Mutations in a minibinder against sordarin/hypoxysordarin biosynthesis cluster protein G

The starting design is an 87-residue helical minibinder modelled against sordarin/hypoxysordarin biosynthesis cluster protein G of Sordaria araneosa. All structures and binding effects described here come from computation, not experiment.

Target sequence: MAGKEIQTPDQAEAFVAKVFDVLDSYDYTRFGEVLSTDLKYEGGLQKTSGLDNFINDIKASTQRMPGLQTSHSRYRTELTAEGTIYSEGHSNASLESNPGKVVTVPMIGVFKLDSEDGKIKEMRIYKDRLPFLALHQALPGMKANN

Starting design: GSVPNDELDKLSPEELRKELEKILKLAKRLLKKAKKMNPNKEPKIDFFIEMYEEIIAQVEAALAMADESIKADQIRHYNKAIKNITG

The predicted pose of the binder on its target:
């Protein structure tokens, strides 16, 4: 069920929790439950237009990171008068091959909803992805030189 | 070479800016090397390319700031990120 009639921060919090439950499932058949076909996504340097393109980007990323597991927590959710949701929390990641190593970074998500179906039409994710490099081993043949 | 991470707190803001410029040059060189690698041999290479591009973007933004905004912790942050890629 999309985010119909979100009017309070508690309702926004519950909707964002559902969004991340869907995204962190990596079940791409569910993404359309919360994301608009015309999704505009921004995350770091990535700007992606369209739900199919967003799904393809995530598929490519998971192929490069076998066993990636993610979760998202929230400690503050705000709703503007215009209906935009701001969610502050943490992004957590680990690999199945090393489950005791969990990398956590602070993040802010910004979500704008389609008024007709309550699906996300614009999503921006702000987090520093560099700490996640701690989950990876160095590439063979790459060297740091002065 | 680079100033050791535990010596960075002794540097002036101008000297810290020079360290950021060294990091930028290194990240650009490593990005070029990574783009020449065969992704069929190294499936992680596209991710590392993306991370070098992120380092470059962050360092370029830091270099656009006033000297007093440049901090030793930023340099340590980028040095650690590069180390985690290269080993």
């Amino acid at each position: 069920m999309a985010g119909k009639e979100i009017q309070t921060p508690d309702q926004a919090e519950a909707f964002v929790a559902k969004v991340f439950d869907v995204l962190d499932s990596y079940d791409y058949t569910r993404f359309g439950e919360v994301l608009s076909t015309d999704l505009k996504y921004e995350g770091g340097l990535q700007k992606t237009s369209g739900l199919d393109n967003f799904i393809n980007d995530i598929k490519a990323s998971t192929q490069r990171m076998p066993g990636l597991q993610t979760s998202h927590s929230r400690y503050r959710t705000e709703l503007t008068a215009e209906g935009t949701i701001y969610s502050e929390g943490h992004s957590n990641a680990s690999l199945e091959s090393n489950p005791g190593k969990v990398v956590t970074v602070p993040m802010i998500g910004v979500f704008k909803l389609d008024s007709e179906d309550g699906k996300i039409k614009e999503m921006r994710i702000y987090k520093d992805r560099l700490p996640f490099l701690a989950l990876h081993q160095a590439l063979p043949g790459m060297k740091a030189n002065n | 070479g680079s100033v050791p991470n535990d010596e960075l707190d002794k540097l002036s803001p101008e000297e810290l800016r020079k360290e950021l410029e060294k990091i930028l040059k290194l990240a650009k060189r490593l990005l070029k090397k990574a783009k020449k690698m065969n992704p069929n041999k190294e499936p992680k290479i596209d991710f590392f390319i993306e991370m070098y591009e992120e380092i470059i973007a962050q360092v370029e933004a830091a270099l656009a700031m006033a000297d007093e905004s440049i901090k030793a912790d930023q340099i340590r942050h980028y040095n650690k990120a590069i180390k985690n890629i290269t080993g």

Binder helix 3 lies across target R64, R129, L130, L133 and H136. Helix 4 also meets target L130 and L133, while helix 2 rests against the target's C-terminal tail around M142. Each trial mutates the template, meaning the best design so far. Residues belong to the binder unless marked as the target's.

Trial 1. F48V shrinks a helix 3 side chain that contacts target L133, H136 and L139, and N84L replaces a helix 4 amide beside target L133. The pair is predicted to diminish binding sharply and is dropped. The binder has no reliable placement. Valine may be too short to fill the ring's space, although either mutation could be responsible.

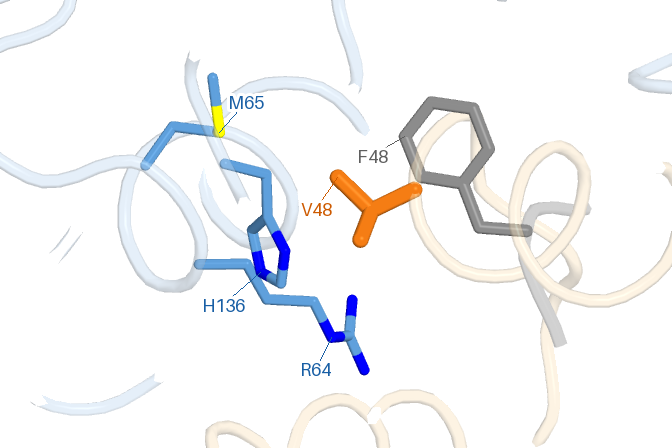
F48V near target R64, M65 and H136, with the old side chain gray, the new one orange and target residues blue. Throughout, dashed lines are the polar contacts of just the one model drawn; only those that persist from model to model count as bonds in the text.

Trial 2. In helix 3, I55L alters a residue resting on target L130, and V59A trims one without a stable target contact. Together they are predicted to be tolerated, with no clear gain, so the template stands. L55 still meets target L130, suggesting that either aliphatic shape fits there.

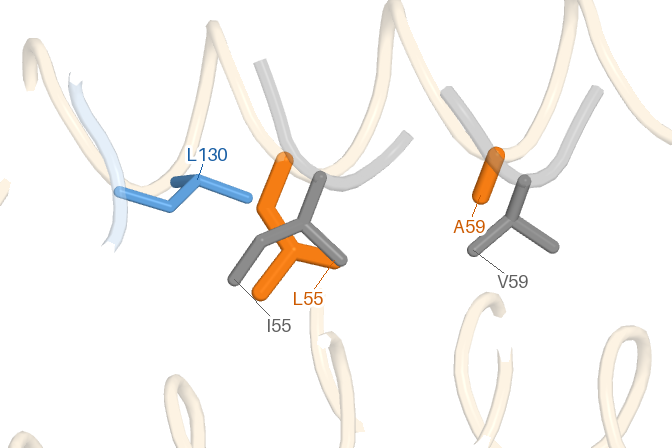
I55L and V59A with target L130.

Trial 3. K33Q and E42D change residues that touch target M142 and L139, respectively. They accompany F48H, facing target L133, H136 and L139, and N84L, facing target L133. The variant scores far below the template and is discarded. Its pose is uncertain, but polar histidine may be a poor partner for the two target leucines.

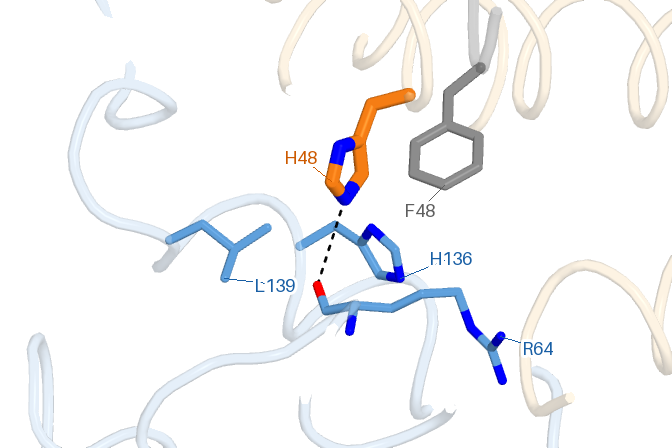
F48H with target R64, H136 and L139.

Trial 4. E53Q neutralizes a helix 3 residue that grazes target L45, and N84L removes the amide next to target L133. This combination is computed to be strongly unfavorable and is not kept. No dependable pose emerges. The recurrence of N84L casts suspicion on it, though it is not tested alone.

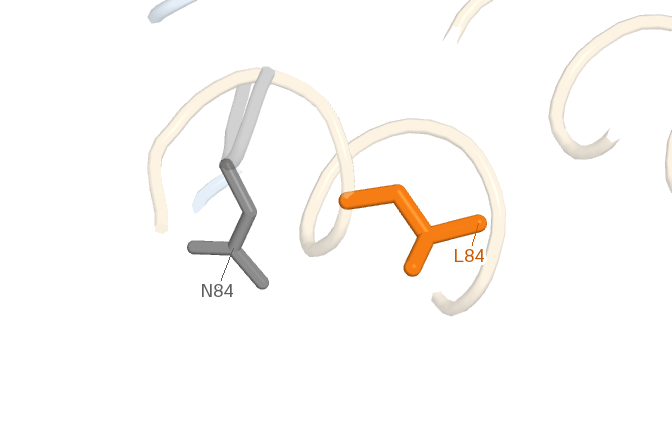
N84L, with no target residue near enough to draw.

Trial 5. F47Y adds a hydroxyl to a ring among target R64, M65, L133 and H136, and H77N replaces a hydrogen-bond partner of target D128. Also included are N84L, beside target L133, and G87F, at a terminus that brushes target A138. The set is predicted to destabilize the complex, leaving the template in place. The new contacts cannot be trusted, but asparagine may be too short to reach target D128.

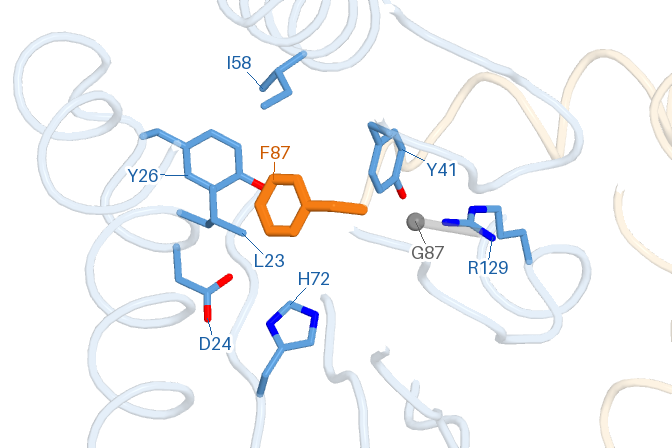
G87F with target residues including L23, Y26, Y41 and R129.

Trial 6. E53N in helix 3 and I82M in helix 4 alter residues that only skim target L45 and A144, respectively. They are predicted to be severely damaging and are rejected. The binder cannot be placed with confidence, and such marginal original contacts do not explain why.

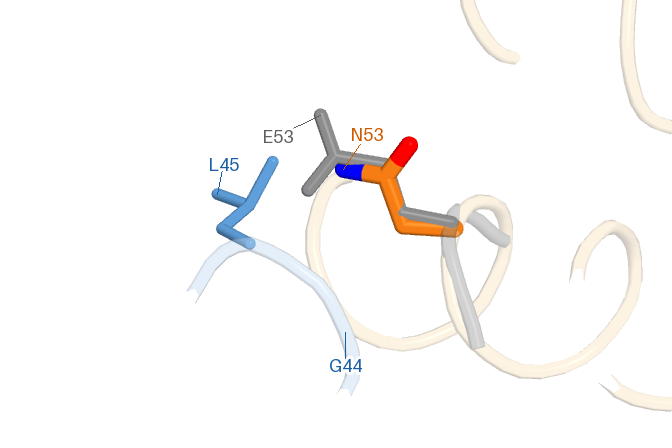
E53N with target G44 and L45.

Trial 7. P43F and I55W put aromatic rings in helix 3, where proline lightly touches target R64 and isoleucine lies against target L130. The result scores far below the template, which is retained. No convincing pose is found. One possibility is that tryptophan overfills the space beside target L130.

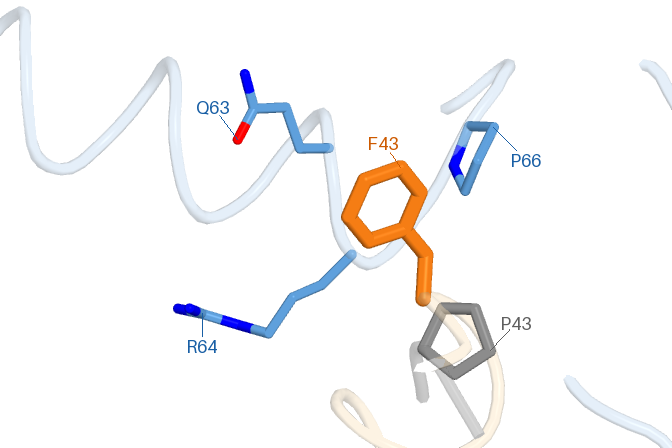
P43F with target Q63, R64 and P66.

Trial 8. L30W, D46W, M51F and N84Y introduce aromatics across the interface. In the template, L30 meets target A144, D46 meets target R64, M51 meets target R129 and L133, and N84 meets target L133. The net effect is computed to be neutral, and none is carried forward. W30 spreads over target G141 to A144, W46 stays on target R64, F51 touches target L130 and L133, and Y84 reaches target K101 and A134. Losses elsewhere, including the contact of F47 with target L133, may offset the added packing.

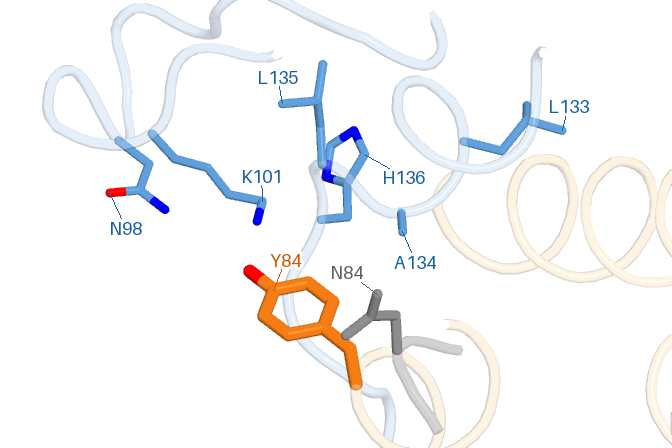
N84Y with target residues including K101, L133 and A134.

Trial 9. F47Y modifies the ring that contacts target R64, M65, L133 and H136, while N84W enlarges a neighbor of target L133. The pair is predicted to destabilize the complex greatly and is set aside. Without a reliable pose, a buried hydroxyl at 47 and excess bulk at 84 both remain plausible causes.

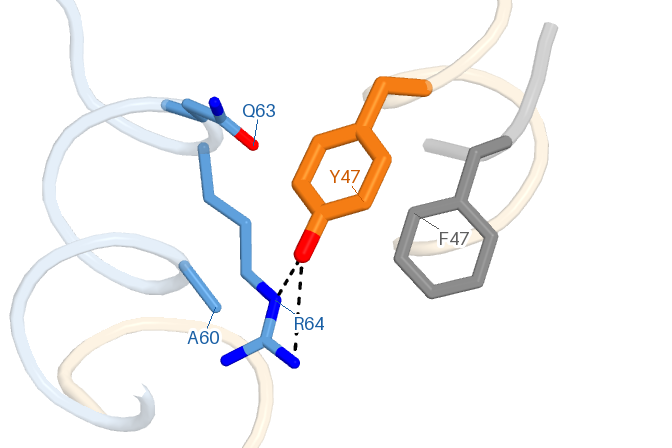
F47Y with target A60, Q63 and R64.

Trial 10. S2T changes a loop residue with no persistent target contact, and D46W replaces an acid lying against target R64. The variant scores about level with the template and does not replace it. W46 keeps the contact, perhaps because an indole, like a carboxylate, can pair well with arginine.

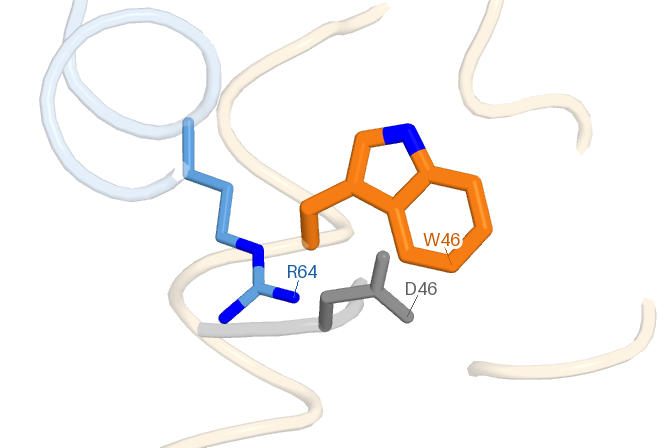
D46W with target R64.

Trial 11. E14K in helix 2 and D67S in a loop replace acidic residues, neither in steady contact with the target. They are predicted to boost binding slightly, and both enter the template. The new residues likewise make no steady contact, so the interface offers no explanation, although the more positive net charge might contribute.

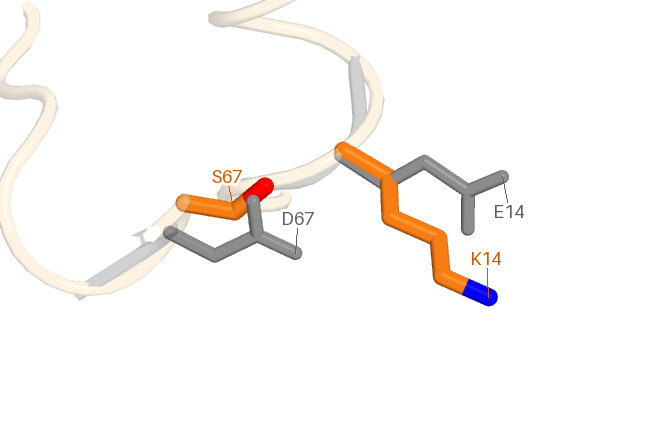
E14K and D67S, with no target residue within drawing range.

Trial 12. K33L replaces a helix 2 lysine that now rests on target N146. H77M replaces the helix 4 histidine that hydrogen-bonds to target D128 and lies against target L130 and P131. These mutations are computed to be highly unfavorable and are dropped. The pose is unresolved, but methionine cannot reproduce that hydrogen bond, which may account for part of the loss.

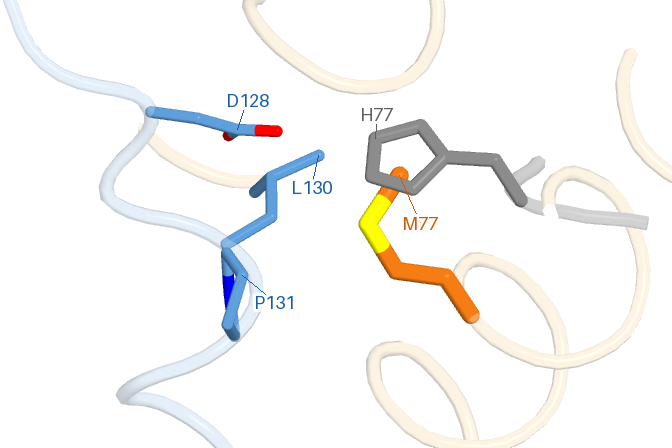
H77M with target D128, L130 and P131.

Trial 13. I45H in helix 3 and G87L at the C terminus affect residues without lasting target contacts in the current template. They are predicted to diminish binding greatly, and neither is kept. The binder's placement is uncertain, and the contacts give no reason. Histidine might disturb the binder's own hydrophobic packing.

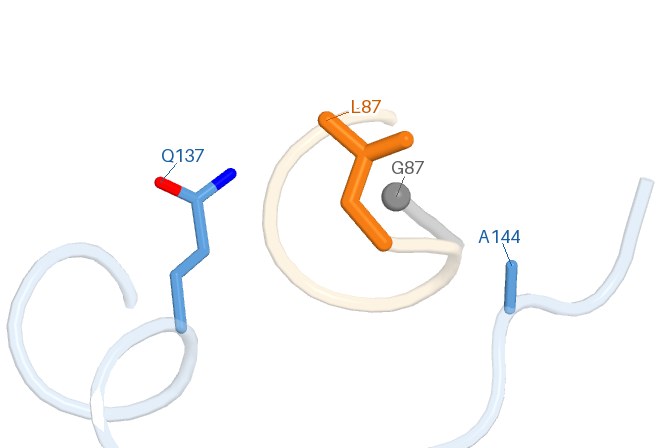
G87L with target Q137 and A144.

Trial 14. P43Q replaces the helix 3 proline that grazes target R64, and K83H changes a helix 4 residue with no stable target contact. The pair is predicted to be advantageous and joins the template. Q43 hydrogen-bonds to target Q63 and leans against target R64, while H83 finds no steady partner. Elsewhere, K33 gains a hydrogen bond to the backbone of target G141 and a contact with target M142. These additions may explain the gain, but neither mutation is isolated.

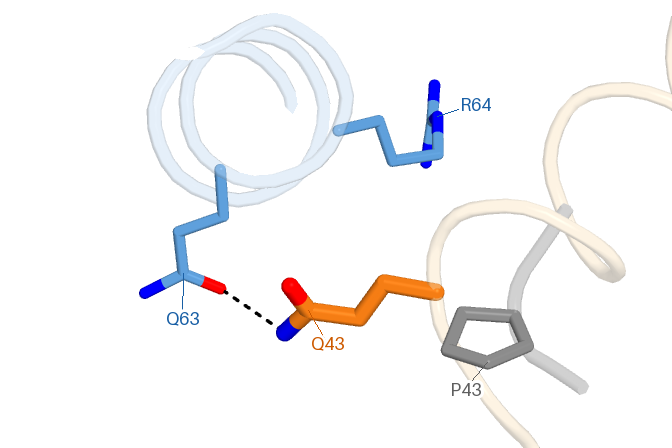
P43Q with target Q63 and R64.

Trial 15. K33Q changes the lysine at target G141 and M142, and Q43P removes the glutamine bonded to target Q63. Y52L and I55L alter helix 3 residues lying on target M142 and L130, respectively. The variant scores above the template and replaces it. Q33 preserves the lysine's contacts, P43 sits against target R64 and P66, L52 only brushes target M142, and L55 stays on target L130. R29 gains a hydrogen bond to the backbone of target A144, and F47 trades target R64 for F132. The benefit may come from this overall resettling, and the bond to target Q63 appears dispensable.

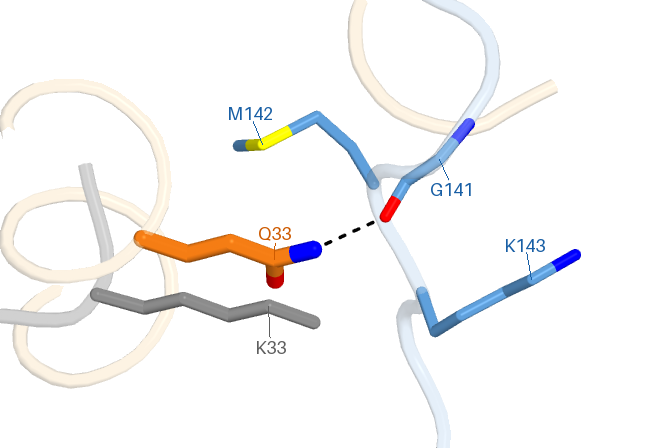
K33Q with target G141, M142 and K143.

The best design is that of trial 15, which carries E14K, K33Q, Y52L, I55L, D67S and K83H. It scores far above the starting design, and its interface is predicted with confidence.

Final design: GSVPNDELDKLSPKELRKELEKILKLAKRLLKQAKKMNPNKEPKIDFFIEMLEELIAQVEAALAMASESIKADQIRHYNKAIHNITG

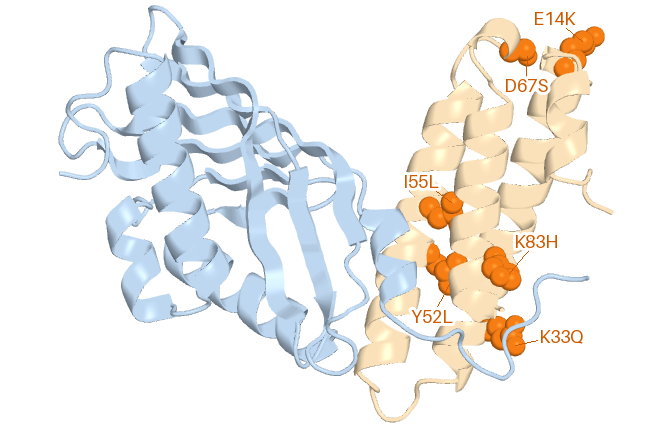
The final complex, with the target pale blue, the binder pale orange and side chains that differ from the start as orange spheres.

The predictions favor a hydrophobic center over target L130, L133, H136 and L139, built from phenylalanines at 47 and 48, methionine at 51, leucine or isoleucine at 55, and Y78, A81 and I85. Polar partners border it: E50 forms salt bridges with target R64 and R129, and H77 and Q58 hydrogen-bond to target D128. Along the target's tail, the favored designs offer the backbone hydrogen-bond donors, R29 and glutamine or lysine at 33, while L30 and M37 cover target M142. Several of these roles rest on modelled contacts alone.

The predictions disfavor variants with valine or histidine at 48, tyrosine at 47, tryptophan at 55, leucine or tryptophan at 84, or a replacement for H77. Each comes with other mutations, so individual blame is uncertain. Added aromatic bulk at 30, 46 and 51 brings no net predicted gain, and residues with little target contact are not necessarily safe to change.